The target, a DUF59 domain-containing protein from a Chloroflexota bacterium: MSEQTVSREDVIAVLEGVLDPELHLDIWNLGLVYEVKPDAGKVDIEMTLTSPMCPYGPQLISETQRSVEEMEKVDEVNIEIVWDPPWSMDMMSEDLKFMLGRG

The starting binder, an antibody Fv: VH: QVQLQQSGAELAKPGASVNLSCKASGYTSTPPVDHWVKQRPGQGLEWIGYIEPELNITSYNQQFKDKATLTADKSSSTAYMQLSRLTYEDSSVYYCARDTSGFGARSFEMDVWGTGTTVTVSS VL: DVLMTQIPLSLPVSLGDQASISCRSSQNLVDDKGNIYLEWYLQKPGQSPKLLIYKASNRASGVPDRFSGSGSGTDFTLKISRVEAEDLGVYYCFQGFMGLATFGSGTKLEIK

Here is the predicted structure of the unmutated complex.
Amino acid sequence: MSEQTVSREDVIAVLEGVLDPELHLDIWNLGLVYEVKPDAGKVDIEMTLTSPMCPYGPQLISETQRSVEEMEKVDEVNIEIVWDPPWSMDMMSEDLKFMLGRG
Amino acid sequence: QVQLQQSGAELAKPGASVNLSCKASGYTSTPPVDHWVKQRPGQGLEWIGYIEPELNITSYNQQFKDKATLTADKSSSTAYMQLSRLTYEDSSVYYCARDTSGFGARSFEMDVWGTGTTVTVSS
Amino acid sequence: DVLMTQIPLSLPVSLGDQASISCRSSQNLVDDKGNIYLEWYLQKPGQSPKLLIYKASNRASGVPDRFSGSGSGTDFTLKISRVEAEDLGVYYCFQGFMGLATFGSGTKLEIK
């Protein structure tokens, strides 16, 4: 039986489809998403950017919001943009770090 | 022309909460971003945070993250700030301000300001 | 956090003088496309702040041309070519970018 509500894993799969326009890597594996909290039809997200000065920041955040909002079982998406801790390359997934030779 | 009308002065005891409101009048072609700013007596301006109510996007100054909660009611064009667990240091004038250029402009050109709400925390 | 340092903190002038206010940020306020995230606000006594200059050099609506902003990177200047009585108050530089917004400490422009 399929679940009636959105799972965290379902949201993560959508986030893996959202690419940072400068790095051409997805925001989940880059470690830009700090929290994902689905609750029935509501999804609360904490996310950041590689830099507060990133000129594509607003578009990336808006794309994230809309991509998750378009999920069939999602009625509301709330995004909080956070800057503490600041993002660093250490926050990338272990798989991505391995692919880039950073270990 | 956009105007911001803020709620009236608040007197509260330490440990209480207050809710401040900021009602916008006038039309903009772009959904605006609402900011909140604190000014203690005789002191400078401190940015608290913003809300973009159409996309429900918020961001806070870290110093205010456990103090202020920003919400909005799109149907009434009203932004709200709740200040919780008040202390004497929360006694200030609180301004709402609006960036009518919208979220995608990437700068906070706060081009419309309310007249401020004075909050006094006294035992 | 971005630190915004204003100099001077107090600037006494005679009417008709030129005034110059400096603002320095702890980080570069110019993005890869050349957009500058630096604003100036004026708060006159007993009033709310008002936007004076946006994106470092553009005058907001209704701002007289005796006000000019300049600078790039980390160093910015606001100049008033001929100070008038209505110019008195506290000037704040401000940088705002996606939630790292910070006001400078303020510069009080007052009669000598």

Binder residues carry H: for the heavy chain or L: for the light chain and are numbered sequentially along each; residues without a prefix belong to the target. All structures and effects described here came from computation, and none was measured in an experiment.

The site had two parts. One was a strand, where H:Asn56 and H:Thr58 of CDR-H2 formed backbone hydrogen bonds along Ile79 to Ile81, and the framework residue H:Lys65 made a salt bridge with Glu80. The other was a largely nonpolar surface, formed by the loop bearing Pro52, Met53 and Pro55, the helix bearing Pro58 and Ile61, and nearby Trp83. CDR-H3, CDR-L1 and CDR-L3 lay against it.

The first variant changed H:Gly104 to Phe in CDR-H3, where the glycine had only grazed Pro58. This swap was predicted to strengthen binding greatly and was carried forward. The new ring lay against Pro58, Gln59 and Ser62, probably burying a patch of helix that glycine, lacking a side chain, had left uncovered.

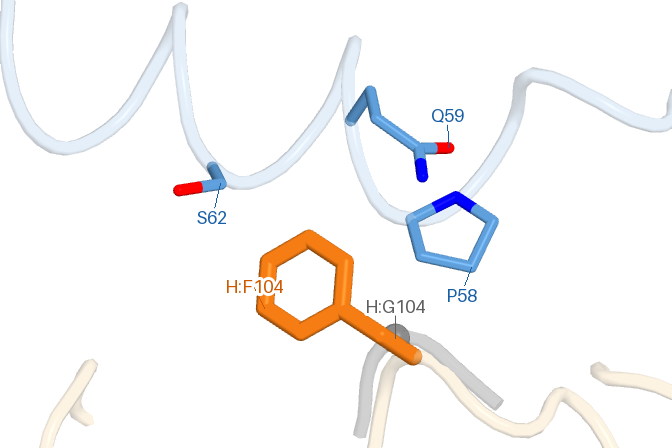
H:Gly104 to Phe beside Pro58, Gln59 and Ser62, with the old side chain in gray, the new one in orange and target residues in blue. These views use one predicted model apiece and draw its polar contacts as dashes; the description keeps to bonds found in a majority of the models.

Next came H:Thr58 to Trp in CDR-H2, at a residue whose backbone paired with Ile79 and Ile81. Predicted binding weakened sharply, and threonine stayed. The variant could not be placed reliably on the target, so its contacts were unknown. Threonine's branched side chain favors an extended backbone, and a bulky indole may have suited this pairing less well.

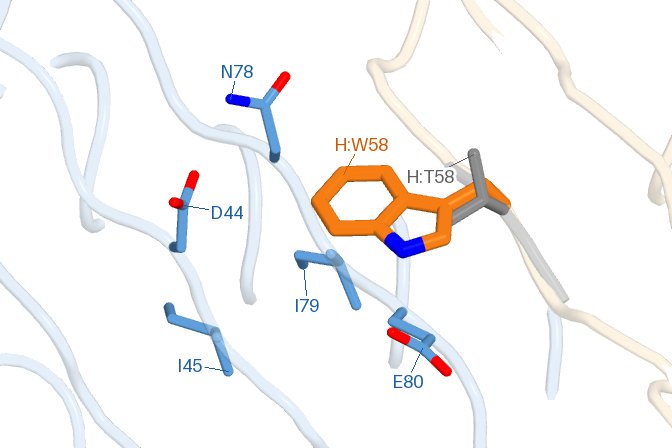
H:Thr58 to Trp, overlaid on the earlier design's pose near Asn78, Ile79 and Glu80.

In the same loop, H:Asn56 to Leu replaced a residue that rested on Asn78 and shared a backbone hydrogen bond with Ile79. The swap was predicted to weaken binding greatly and was dropped. No trustworthy pose emerged. Leucine is close to asparagine in size, so the loss of the polar amide, or of asparagine's backbone preferences, was a plausible cause.

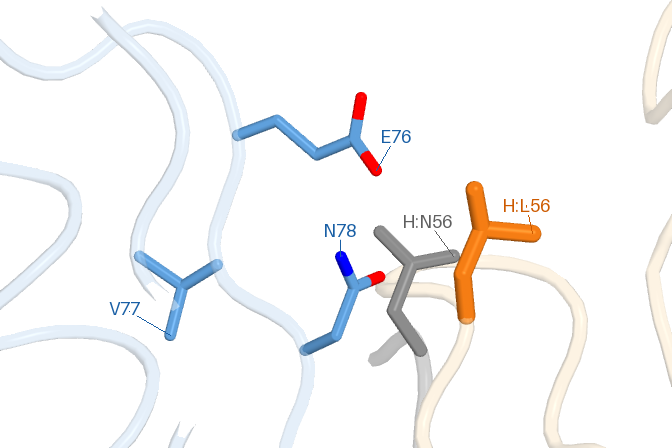
H:Asn56 to Leu, overlaid on the earlier design's pose near Glu76, Val77 and Asn78.

The swap of L:Met98 to Leu altered a CDR-L3 residue that sat against Gly57 and Pro58. Predicted binding was essentially unchanged, and methionine remained. Leucine touched the same residues, suggesting that either nonpolar side chain could fill this space.

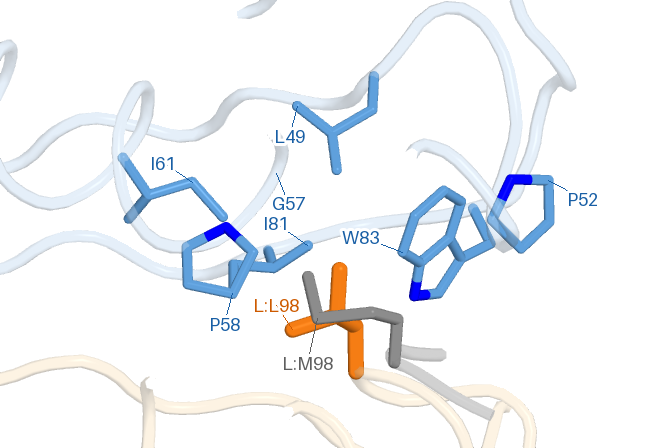
L:Met98 to Leu among Gly57, Pro58, Ile61 and Trp83.

One position earlier, L:Phe97 to Ala removed a ring that contacted Pro52 and Met53. This variant was predicted to strengthen binding and became the best design so far. Alanine kept only the contact with Met53, so the contacts alone did not explain the gain. Perhaps the ring had crowded the target's loop, and a methyl group allowed an easier fit.

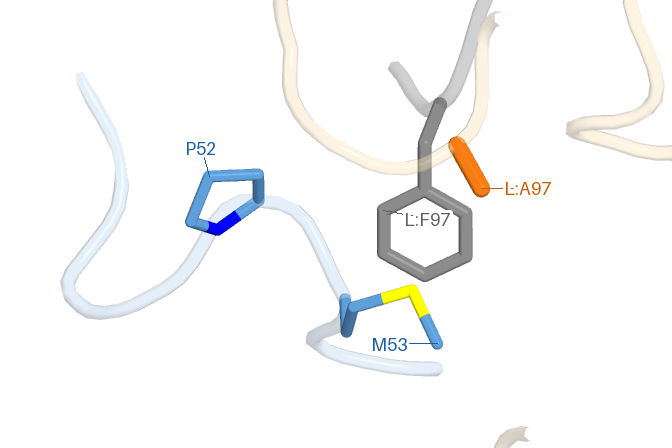
L:Phe97 to Ala next to Pro52 and Met53.

On this new background, H:Thr58 to Trp was tried again, with the threonine still paired to Ile79 and Ile81. The prediction was a large weakening of binding, and the swap was discarded. This time the model showed tryptophan keeping the backbone bonds and adding contacts with Asn78 and Glu80, while H:Phe103 lost touch with Ile81. The added contacts may have come at the cost of strain around the paired strand.

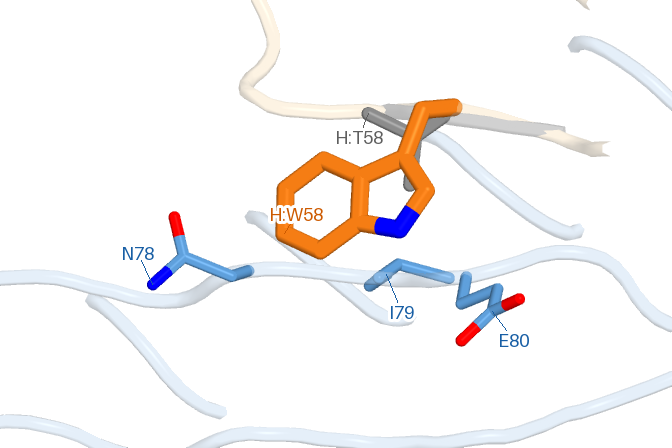
H:Thr58 to Trp alongside Asn78, Ile79 and Glu80.

In CDR-H3, H:Arg106 to Leu replaced a residue that lay over Pro55 and Pro58 and hydrogen-bonded to the backbone of Met53. Binding was predicted to strengthen, and leucine joined the best design so far. It gave up the hydrogen bond but still touched both prolines. Elsewhere, L:Lys33 reached Pro55 and L:Met98 reached Ile61 and Trp83, while H:Phe103 lost Ile81. A compact, uncharged side chain probably suited the proline rings better and let neighboring loops settle.

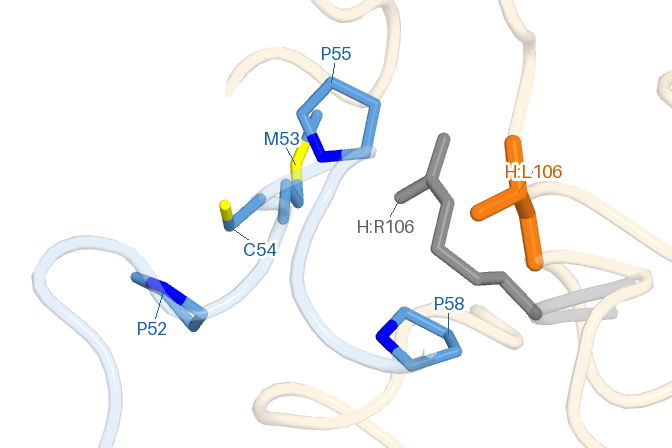
H:Arg106 to Leu near Met53, Pro55 and Pro58.

The swap of H:Leu55 to Ala shortened a CDR-H2 side chain that by then only brushed Ser62, Gln65, Arg66 and Val77. It made no appreciable difference to predicted binding and was not kept. Alanine rested on Gln65, and H:Asn56 lost a hydrogen bond to the Val77 backbone. The leucine's bulk appeared to contribute little.

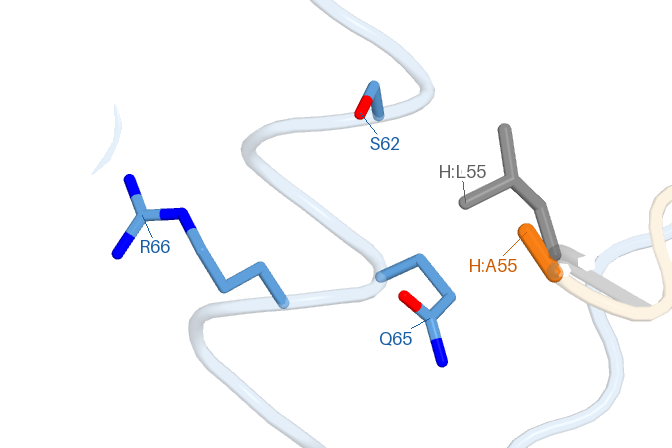
H:Leu55 to Ala beside Ser62, Gln65 and Arg66.

Another variant changed H:Ala105 to Ser, at a CDR-H3 position with no lasting contact with the target. Predicted binding held level, so alanine stayed. Serine found no steady partner either, which was probably why the added hydroxyl mattered so little.

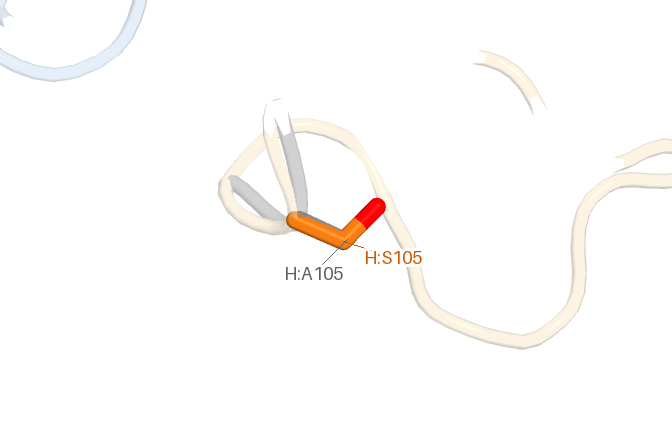
H:Ala105 to Ser, with no target residue close enough to be drawn.

In CDR-L1, L:Asp31 to Ser removed a charge from a residue that lightly touched Met53 and Pro55. The swap was predicted to weaken binding greatly, and aspartate was retained. Serine still grazed Met53, but CDR-L3 changed: L:Gly99 lost its backbone hydrogen bond with Pro52, L:Leu100 lost Met53, and L:Met98 traded Ile61 for Leu49. H:Phe103 regained Ile81. The aspartate may have helped hold the light-chain loops in position, a role its sparse target contacts would not reveal.

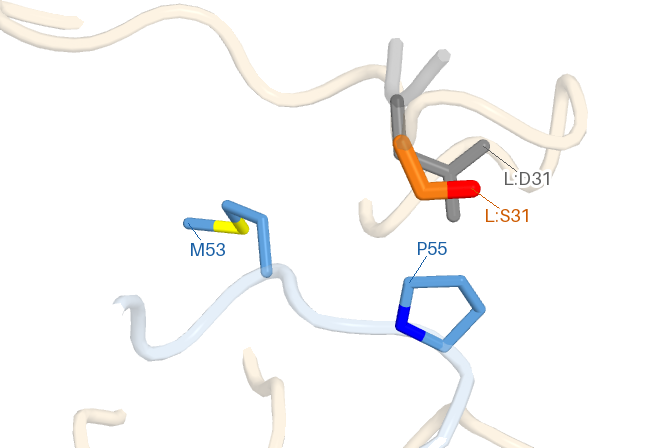
L:Asp31 to Ser near Met53 and Pro55.

Nearby, L:Lys33 to Asn replaced a side chain that leaned on Pro55. The prediction showed no real change in binding, and lysine stayed. Asparagine kept that contact and added a hydrogen bond to Tyr56, which perhaps only replaced similar bonds to water.

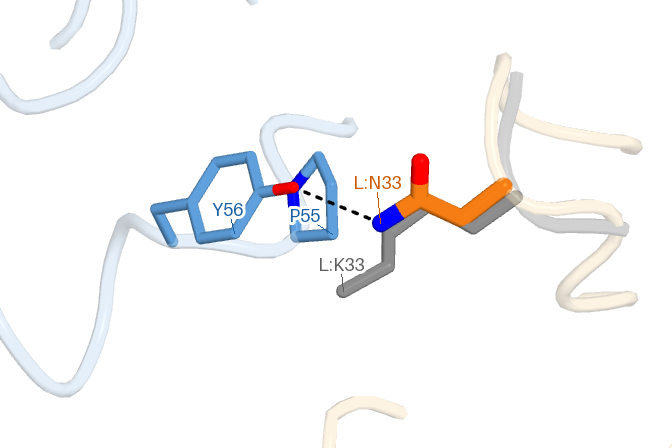
L:Lys33 to Asn beside Pro55 and Tyr56.

The swap of L:Lys33 to Arg preserved the positive charge at that same contact with Pro55. Binding was predicted to remain about the same, and the swap was set aside. Arginine touched both Pro55 and Tyr56 and hydrogen-bonded to the tyrosine, but these interactions seemed to be worth little.

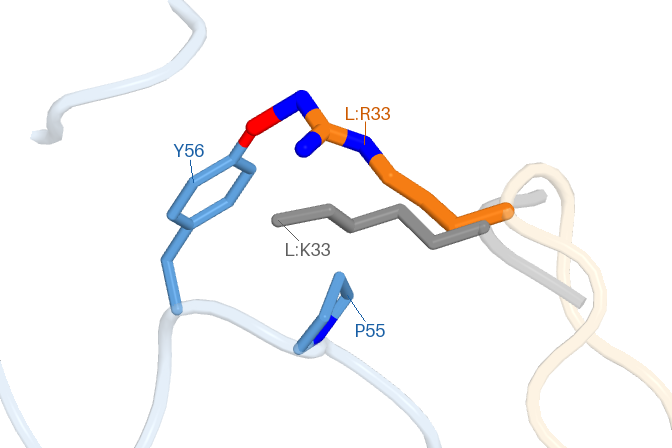
L:Lys33 to Arg beside Pro55 and Tyr56.

With L:Lys33 to Asp, the charge resting against Pro55 was reversed. Predicted binding hardly moved, and lysine again remained. Aspartate only skimmed Pro55 and Tyr56. Since positive, neutral and negative side chains fared alike, this was probably a tolerant position on the rim of the interface.

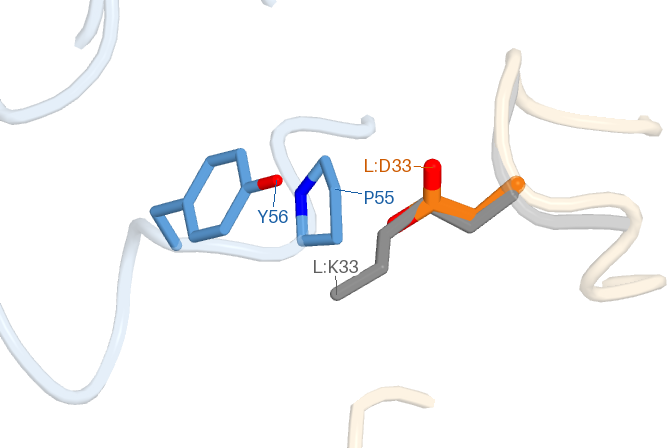
L:Lys33 to Asp beside Pro55 and Tyr56.

Further along CDR-L1, L:Tyr37 to Gln took away a ring that lay against Met53. This was predicted to weaken binding, so tyrosine was kept. Glutamine made no stable contact. L:Ala97 also lost Met53, L:Met98 lost Ile61, and the backbone bond between L:Gly99 and Pro52 disappeared, although L:Leu100 gained Trp83. Aromatic rings pair well with methionine, and this one likely helped seat the light chain on the target's loop.

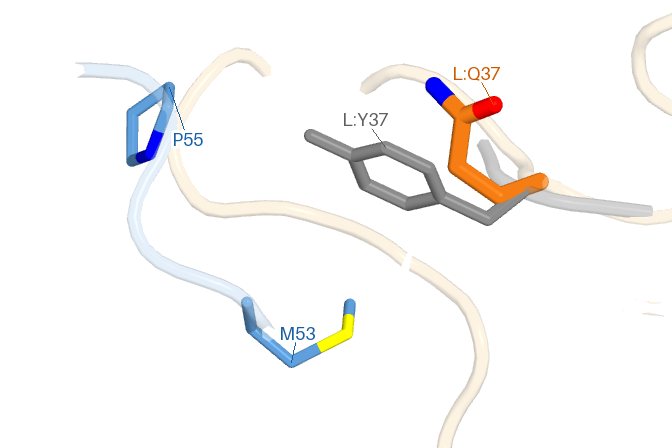
L:Tyr37 to Gln near Met53 and Pro55.

Back in CDR-H3, H:Phe103 to Glu replaced a ring that covered Pro58 and Ile61. Weaker binding was predicted, and phenylalanine stayed. Glutamate did not settle on the target. H:Phe104 shifted from Ser62 to Ile61, H:Leu55 closed on Ser62 and Gln65, and H:Asn56 lost its bond to Val77. A carboxylate is costly to strip of water, and this nonpolar patch probably offered nothing in return.

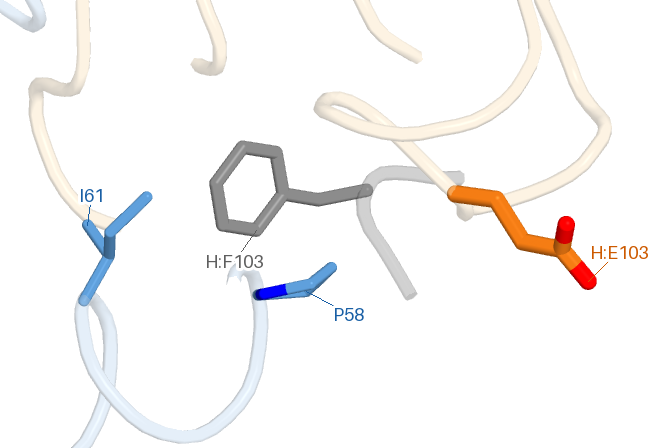
H:Phe103 to Glu next to Pro58 and Ile61.

The best design overall combined H:Gly104 to Phe, L:Phe97 to Ala and H:Arg106 to Leu, which together were predicted to strengthen binding greatly over the start. Its interface was modelled with confidence.

Its sequence: VH: QVQLQQSGAELAKPGASVNLSCKASGYTSTPPVDHWVKQRPGQGLEWIGYIEPELNITSYNQQFKDKATLTADKSSSTAYMQLSRLTYEDSSVYYCARDTSGFFALSFEMDVWGTGTTVTVSS VL: DVLMTQIPLSLPVSLGDQASISCRSSQNLVDDKGNIYLEWYLQKPGQSPKLLIYKASNRASGVPDRFSGSGSGTDFTLKISRVEAEDLGVYYCFQGAMGLATFGSGTKLEIK

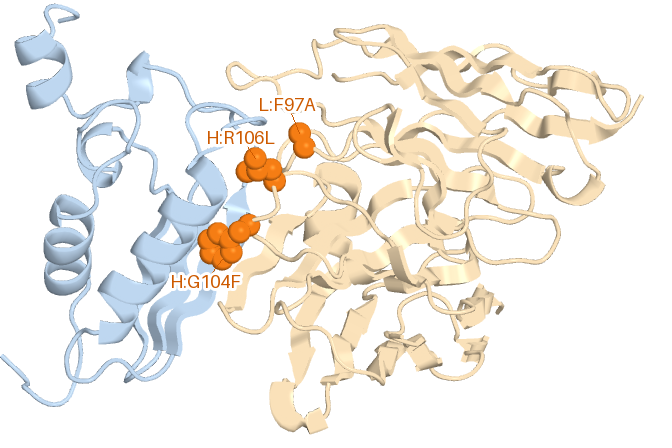
The whole final complex, with the target in pale blue, the binder in pale orange and the side chains that differ from the start as orange spheres.

Against this target, the predictions favored nonpolar cover over Pro55, Pro58 and Ile61, supplied by aromatic rings at H:103 and H:104 and leucine at H:106, with methionine or leucine at L:98. Around Met53, they favored a small side chain at L:97, tyrosine at L:37 and aspartate at L:31. Along the target's strand, they favored keeping H:Asn56 and H:Thr58, whose backbone pairing was accompanied by the salt bridge from H:Lys65 to Glu80. Positions H:55, H:105 and L:33 tolerated the swaps tried but gained nothing from them. The things to avoid were charged side chains on the nonpolar patch, tryptophan at H:58, leucine at H:56, and the assumption that a residue with little target contact, such as L:Asp31, was free to change.